The target is PRTRC system protein E, from Reichenbachiella sp.

Target sequence: MSDSKTNFFSQIMPFLEGQKLEIVLEKVGDKITVYTYPDWKVSDASKSEILPISFSATPELLDIGYFHKIAEPLDKSKQSALSIQQFEQSIERAKSQSELAKTEKSQKQKLIEAEGKEMIKAKDLIKEDKLRQAIAVLDKIIDADPKREDAKTLRKETAAQLLAKDGDMFATTKN

Starting binder sequence: MRRRRRLFRRIRRRIRKWLRRMKRYLRKDGKAFREFLKQNKEKLMIVAENIENFDLKEGSDKEDLDQVKDFLDLLKSQ

In silico complex, binder last:
Amino acid sequence: MSDSKTNFFSQIMPFLEGQKLEIVLEKVGDKITVYTYPDWKVSDASKSEILPISFSATPELLDIGYFHKIAEPLDKSKQSALSIQQFEQSIERAKSQSELAKTEKSQKQKLIEAEGKEMIKAKDLIKEDKLRQAIAVLDKIIDADPKREDAKTLRKETAAQLLAKDGDMFATTKN
Amino acid sequence: MRRRRRLFRRIRRRIRKWLRRMKRYLRKDGKAFREFLKQNKEKLMIVAENIENFDLKEGSDKEDLDQVKDFLDLLKSQ
Repeated sequence: MSDSKTNFFSQIMPFLEGQKLEIVLEKVGDKITVYTYPDWKVSDASKSEILPISFSATPELLDIGYFHKIAEPLDKSKQSALSIQQFEQSIERAKSQSELAKTEKSQKQKLIEAEGKEMIKAKDLIKEDKLRQAIAVLDKIIDADPKREDAKTLRKETAAQLLAKDGDMFATTKN
Repeated sequence: MRRRRRLFRRIRRRIRKWLRRMKRYLRKDGKAFREFLKQNKEKLMIVAENIENFDLKEGSDKEDLDQVKDFLDLLKSQ
């Protein structure tokens, strides 16, 4: 009765460090087709880039060389998954920096739009004869941007209107 | 034979996801991705060549293999 000893499980131990392999064997004529499917935990996003290895050989060649044959493809598959993960991180970092720049631009645009809205608010207040409130809004605009000549001009005109209105009130009471 | 079919469906799905991702990177981040391919050419060729060794016989397997060959040609051109 032959006494046989396999060292397959001893040889596969280095390939199982921190990971799972699925190995499927199929007899095809005088050869065995071996499918080796790694499940390395690089990240959840990278699992789809870990691709299996397939080759066919006689049992004798597999006994001698299976682990030598799978070592480089498994190593390169793992390195590829890490490199793709690094590429994804670099793209996401660039996207986040672009989104930050876009957010800063959008916030600047909203500030510019808010300043335009404050001018409209001031003009509406003037139409409503709320001249003191309009001047307060215009003072806020000028304080924020002293170069706004449109706001300064409107403030000057509104202040003149307010003075004339107060003078009319006094004129009315003289009678 | 049914267990082999389920394994090959899993493998095909992973290959198709991988191919879609590579195509997406070429489309959306093409300049950066081509530089990535140039820097990682050897290992990506080994990965893609191992895909070609699969006996993919169900569905649109020929189309998947053609896409892998197109990607290998792209890698060689880098």

Every structure and verdict here comes from computation, and no affinity has been measured.

What does I11→F/D29→Y/K43→L do to the starting binder? It is predicted to improve binding. In the binder's first helix, F11 adds the target's Y35 to the Y37 and P52 that isoleucine touched, and Y29 reaches the target's F87 as well as I91. In the second helix, L43 gives up a hydrogen bond to the target's S83 but still lies against K76, Q79 and S80. Extra nonpolar contact is a plausible reason, though no single swap can claim the credit. This mutant becomes the incumbent.

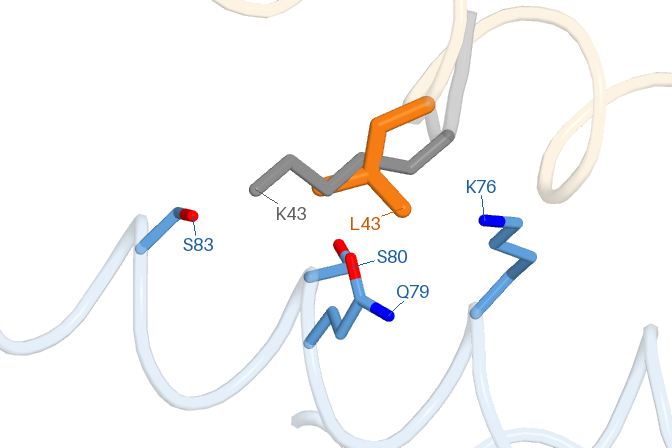
K43→L beside target K76, Q79, S80 and S83, with the old side chain in gray, the new one in orange and target residues in blue. Only one of the repeated predictions is pictured each time, with dashes for its possible hydrogen bonds; the text counts only contacts that most of the models share.

How does F36→V/L43→Y/L44→W fare in the second helix? The calculation strongly disfavors it. The smaller V36 loses the target's I84, Y43 trades Q79 for S77, and W44 finds no stable partner where leucine had grazed S80. The binder also shifts on the target, perhaps because bulk has been removed in one place and added in another.

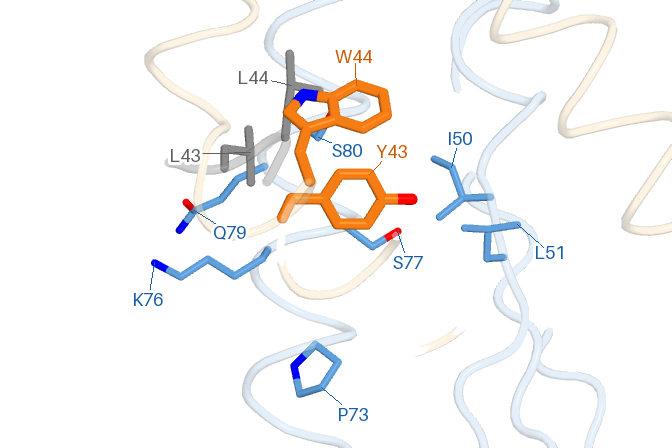
L43→Y/L44→W with target residues including K76, S77, Q79 and S80.

What about Y29→H/L43→I/D55→L? Predicted binding is essentially unchanged, so the incumbent stays. I43 meets the same target residues as leucine, as suits a similar aliphatic side chain. H29 keeps the target's I91 but loses F87, and L55, in a binder loop, drops the backbone hydrogen bonds to the target's Y35 and S54. Those losses appear tolerable in this combination.

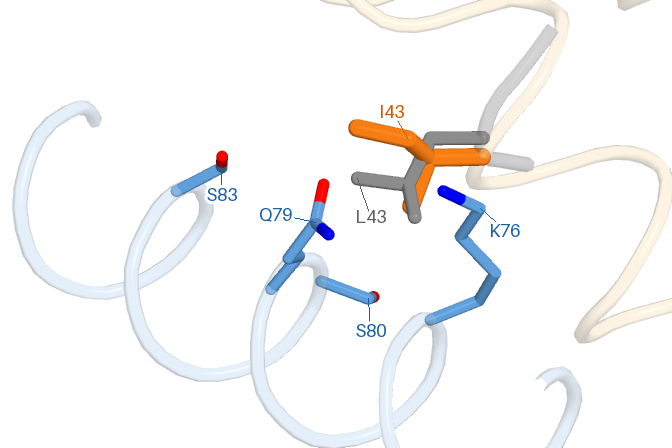
L43→I beside target K76, Q79, S80 and S83.

What comes of F33→Y/K57→R? The pair is expected to hurt. Y33, in the second helix, still rests on the target's F87. Arginine keeps the charge at loop position 57, yet loses the salt bridge to the target's E26 and only brushes F55 and S56. Farther off, the binder's F11 and R14 lose contacts with the target's Y37. Either swap could be responsible.

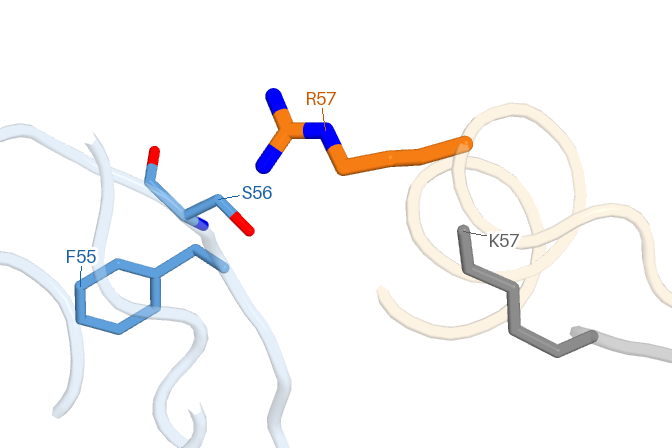
K57→R near target F55 and S56, with the old binder overlaid on the new pose.

And F33→A on its own? It is predicted to impair binding severely, and the binder can no longer be placed with confidence. Alanine removes the ring that lay against the target's F87. That ring probably supports the interface, and may also help hold the binder's helices together.

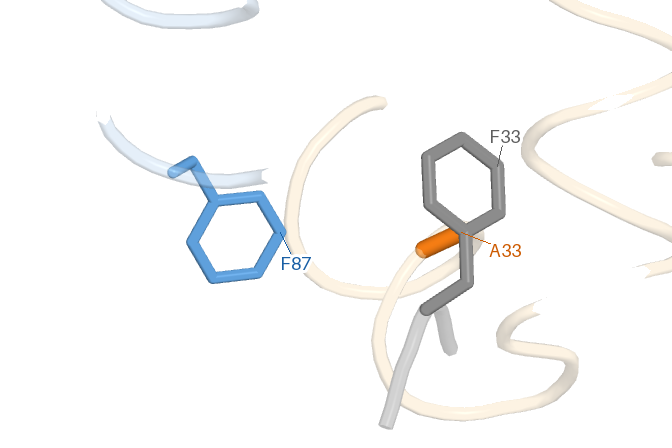
F33→A with target F87.

What happens with F11→Y/F36→K? This mutant is disfavored by the calculation, and its pose moves. Y11 retains the target's Y37 and P52 but loses Y35. K36 leaves the S83, I84 and F87 patch on the target's helix and touches S90 instead. A charged side chain seems a poor match for that largely nonpolar patch, although the hydroxyl on Y11 may contribute too.

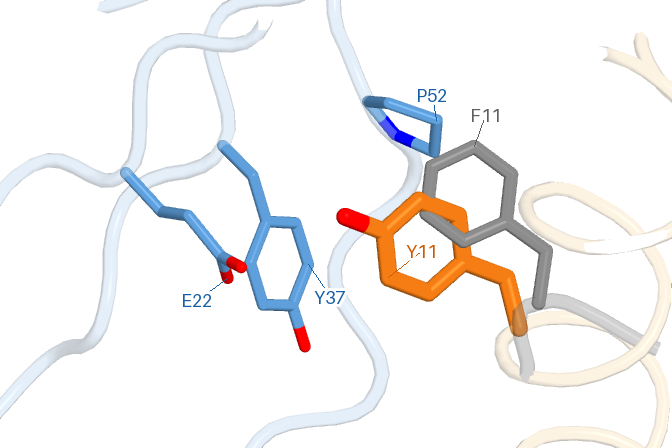
F11→Y near target E22, Y37 and P52, with the old binder overlaid on the new pose.

How does the first helix take R10→Y/Y29→T? The swaps are expected to hurt a great deal. Y10 lies against the target's Y37 but cannot replace arginine's salt bridge to E22, and the binder's R14 loses its hold on Y37. T29 touches only the target's I91. Since H29 also lost F87 in a mutant that held level, suspicion leans toward position 10.

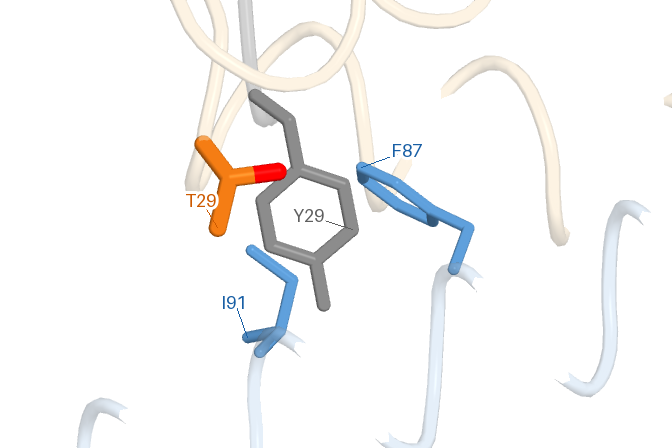
Y29→T beside target F87 and I91.

Where does R10→S/N50→A lead? It leads to a large predicted loss of binding, with no reliable model of the complex. Serine removes the charge that paired with the target's E22, while alanine shortens a second-helix residue that touched P73. Both mutants lacking R10 fare badly, which suggests its salt bridge matters, but each carries another swap.

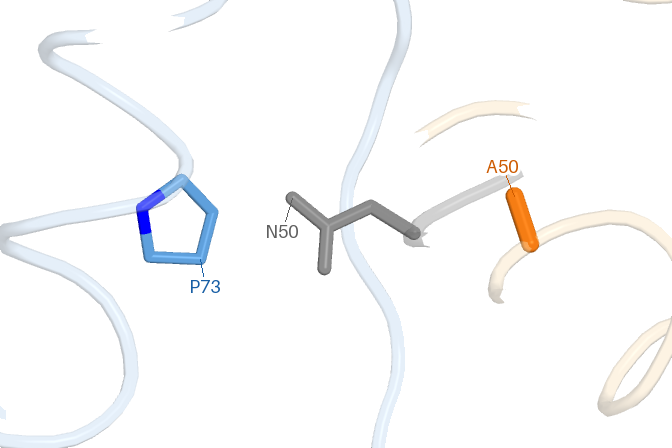
N50→A with target P73.

What is the effect of L7→T/K57→L/D61→P? The calculation sees little difference, and the incumbent remains. T7, early in the first helix, only skims the target's V24. L57 exchanges the E26 salt bridge for packing against the target's T33, S54 and F55, so that bridge looks replaceable. Loop position 61 has no lasting target contact before or after.

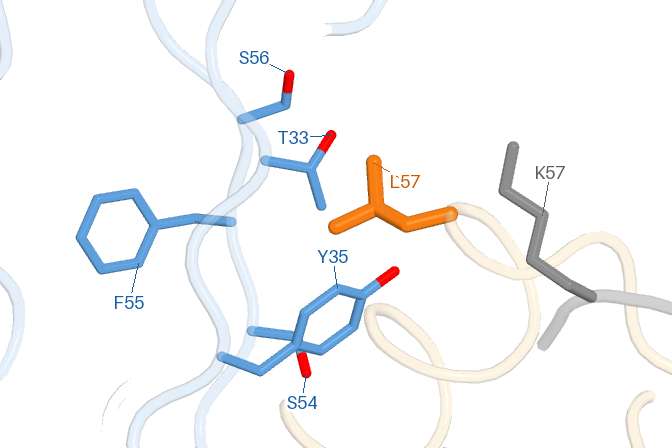
K57→L among target T33, Y35, S54, F55 and S56, with the old binder overlaid on the new pose.

How does K17→R/I46→T compare? It is predicted to improve binding greatly and becomes the incumbent. In the first helix, K17 had no persistent partner, whereas R17 lies along the target's E49 and forms a salt bridge, which arginine's broad, charged tip suits well. In the second helix, T46 touches the target's K76 just as isoleucine did. The new bridge is a tempting explanation, but the swaps arrive together and other contacts rearrange: the binder's L7, for instance, gains the target's E26 and Y35.

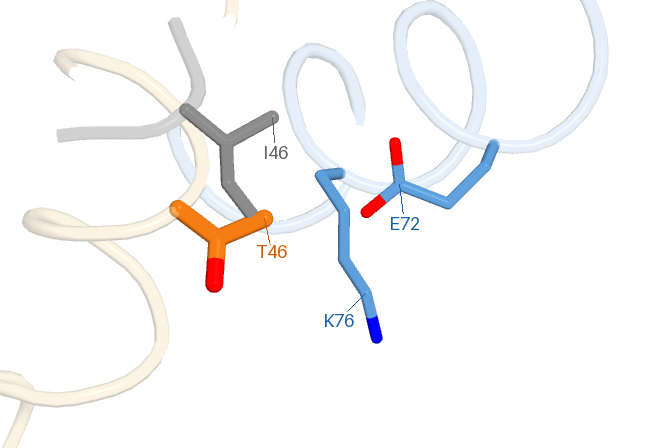
I46→T beside target E72 and K76.

What does L7→F/D55→F/L56→K bring? It is expected to hurt. Despite its size, F7 keeps only the target's V24, losing E26 and Y35. Phenylalanine at binder position 55 forfeits aspartate's hydrogen bonds to the target's S56 and its packing on the target's F55. Binder position 56 stays out of steady contact. The added rings apparently find nothing to make up for these losses.

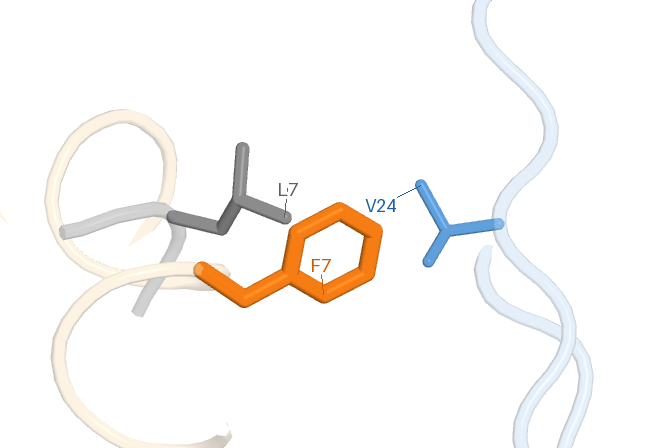
L7→F near target V24, with the old binder overlaid on the new pose.

What about L7→S alone? The calculation favors it, making this the new incumbent. S7 touches the target's Y35 but gives up V24 and E26, while the binder's R5 takes over from R4 against E26 and V28. A smaller residue may let this end of the binder settle differently, though the contacts do not clearly explain the gain.

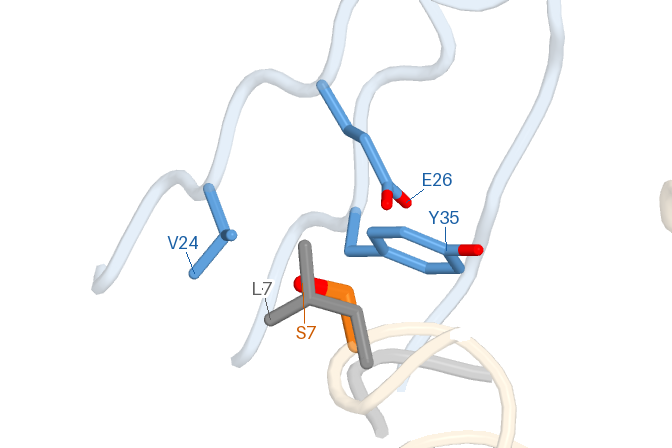
L7→S beside target V24, E26 and Y35.

How does I15→L/N50→S turn out? It is predicted to impair binding sharply. L15, in the first helix, still meets the target's L51, and S50 still meets P73. The binder's R14 loses its salt bridge to the target's E49, but R21 gains one to E88. These contacts leave so large a drop mostly unexplained.

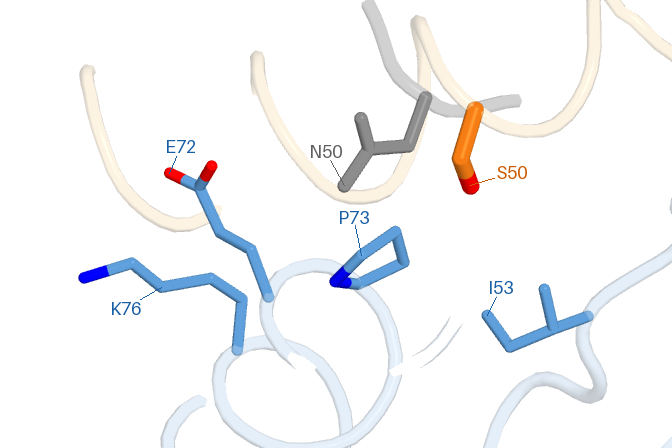
N50→S near target I53, E72, P73 and K76.

What follows from R5→Y/F33→W/F54→L? The trio is expected to hurt. Y5 keeps the target's E26 and V28, and W33 keeps F87. In the loop after the second helix, L54 holds on to the target's I53 but turns from P52 and S54 toward K69 and P73. The binder's Y25 also loses F87, and N40 its hydrogen bond to S83, possibly because the larger W33 disturbs the packing there.

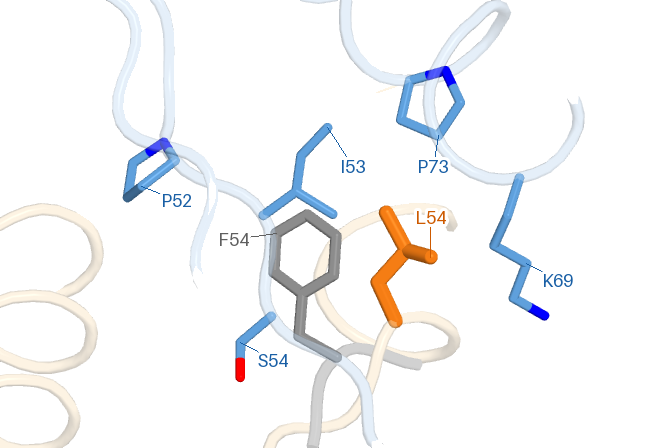
F54→L among target P52, I53, S54, K69 and P73.

What does the calculation make of R21→K/F36→R? It disfavors the pair heavily and finds no trustworthy pose. R21, in the first helix, had hydrogen-bonded to the target's S48 and paired with E49, and lysine at least preserves its charge. R36 puts a charge where phenylalanine covered the target's S83, I84 and F87, making it the likelier cause.

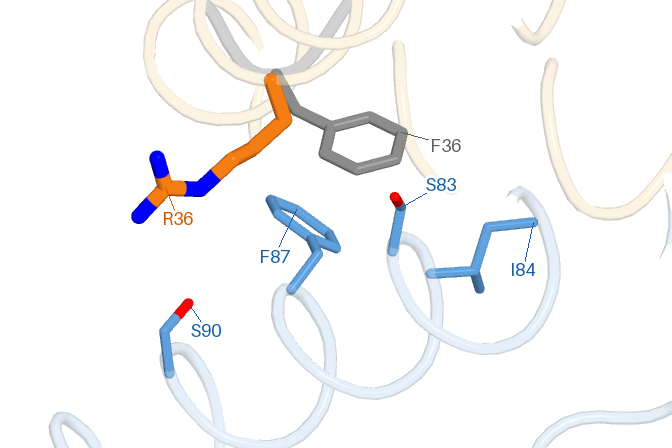
F36→R near target S83, I84, F87 and S90, with the mutant overlaid on the incumbent's pose.

And R21→L/L43→M/D55→S? Predicted binding holds about level, and the incumbent stays. L21 abandons the target's S48 and E49 to rest against K47, M43 preserves leucine's contacts, and S55 loses the hydrogen bond to the target's S56. The polar contacts of R21 thus look dispensable here, which strengthens the case against R36 in the previous mutant.

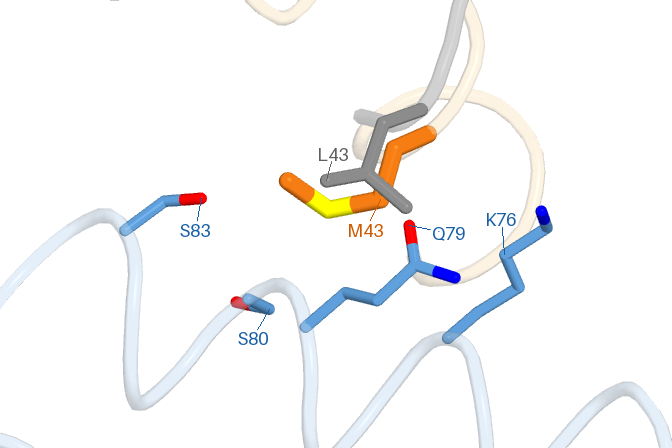
L43→M beside target K76, Q79, S80 and S83.

The best design overall carries L7→S/I11→F/K17→R/D29→Y/K43→L/I46→T. It is predicted to bind far better than the start, with a confidently modelled interface.

Final binder sequence: MRRRRRSFRRFRRRIRRWLRRMKRYLRKYGKAFREFLKQNKELLMTVAENIENFDLKEGSDKEDLDQVKDFLDLLKSQ

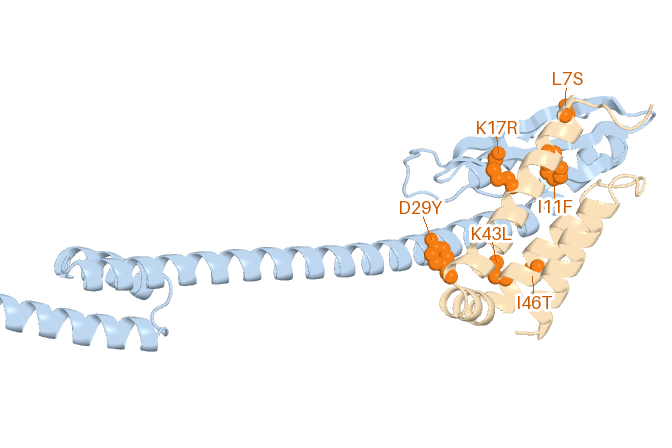
The final complex, with the target in pale blue, the binder in pale orange and the side chains that differ from the start as orange spheres.

For this target, the predictions favor aromatic cover over the helix bearing I84, F87 and I91, supplied by the binder's Y25, Y29, F33 and F36. Phenylalanine is the best-supported choice at 33 and 36: alanine at 33 is very costly by itself, and every mutant with a smaller or charged residue at 36 falls behind. The binder's F11 and F54 cover the target's surface around P52, I53 and S54, with I15, W18 and I51 against L51.

The favored designs also meet the target's acidic residues with arginine, placing R10 at E22 and R14 and R17 at E49. Position 43 accepts leucine, isoleucine or methionine, serine is preferred to leucine at 7, and positions 21, 55 and 57 show some latitude. On these predictions, avoid shrinking F33 or F36, putting charge at 36, removing R10 or shortening N50, bearing in mind that only the F33 warning rests on a swap made alone.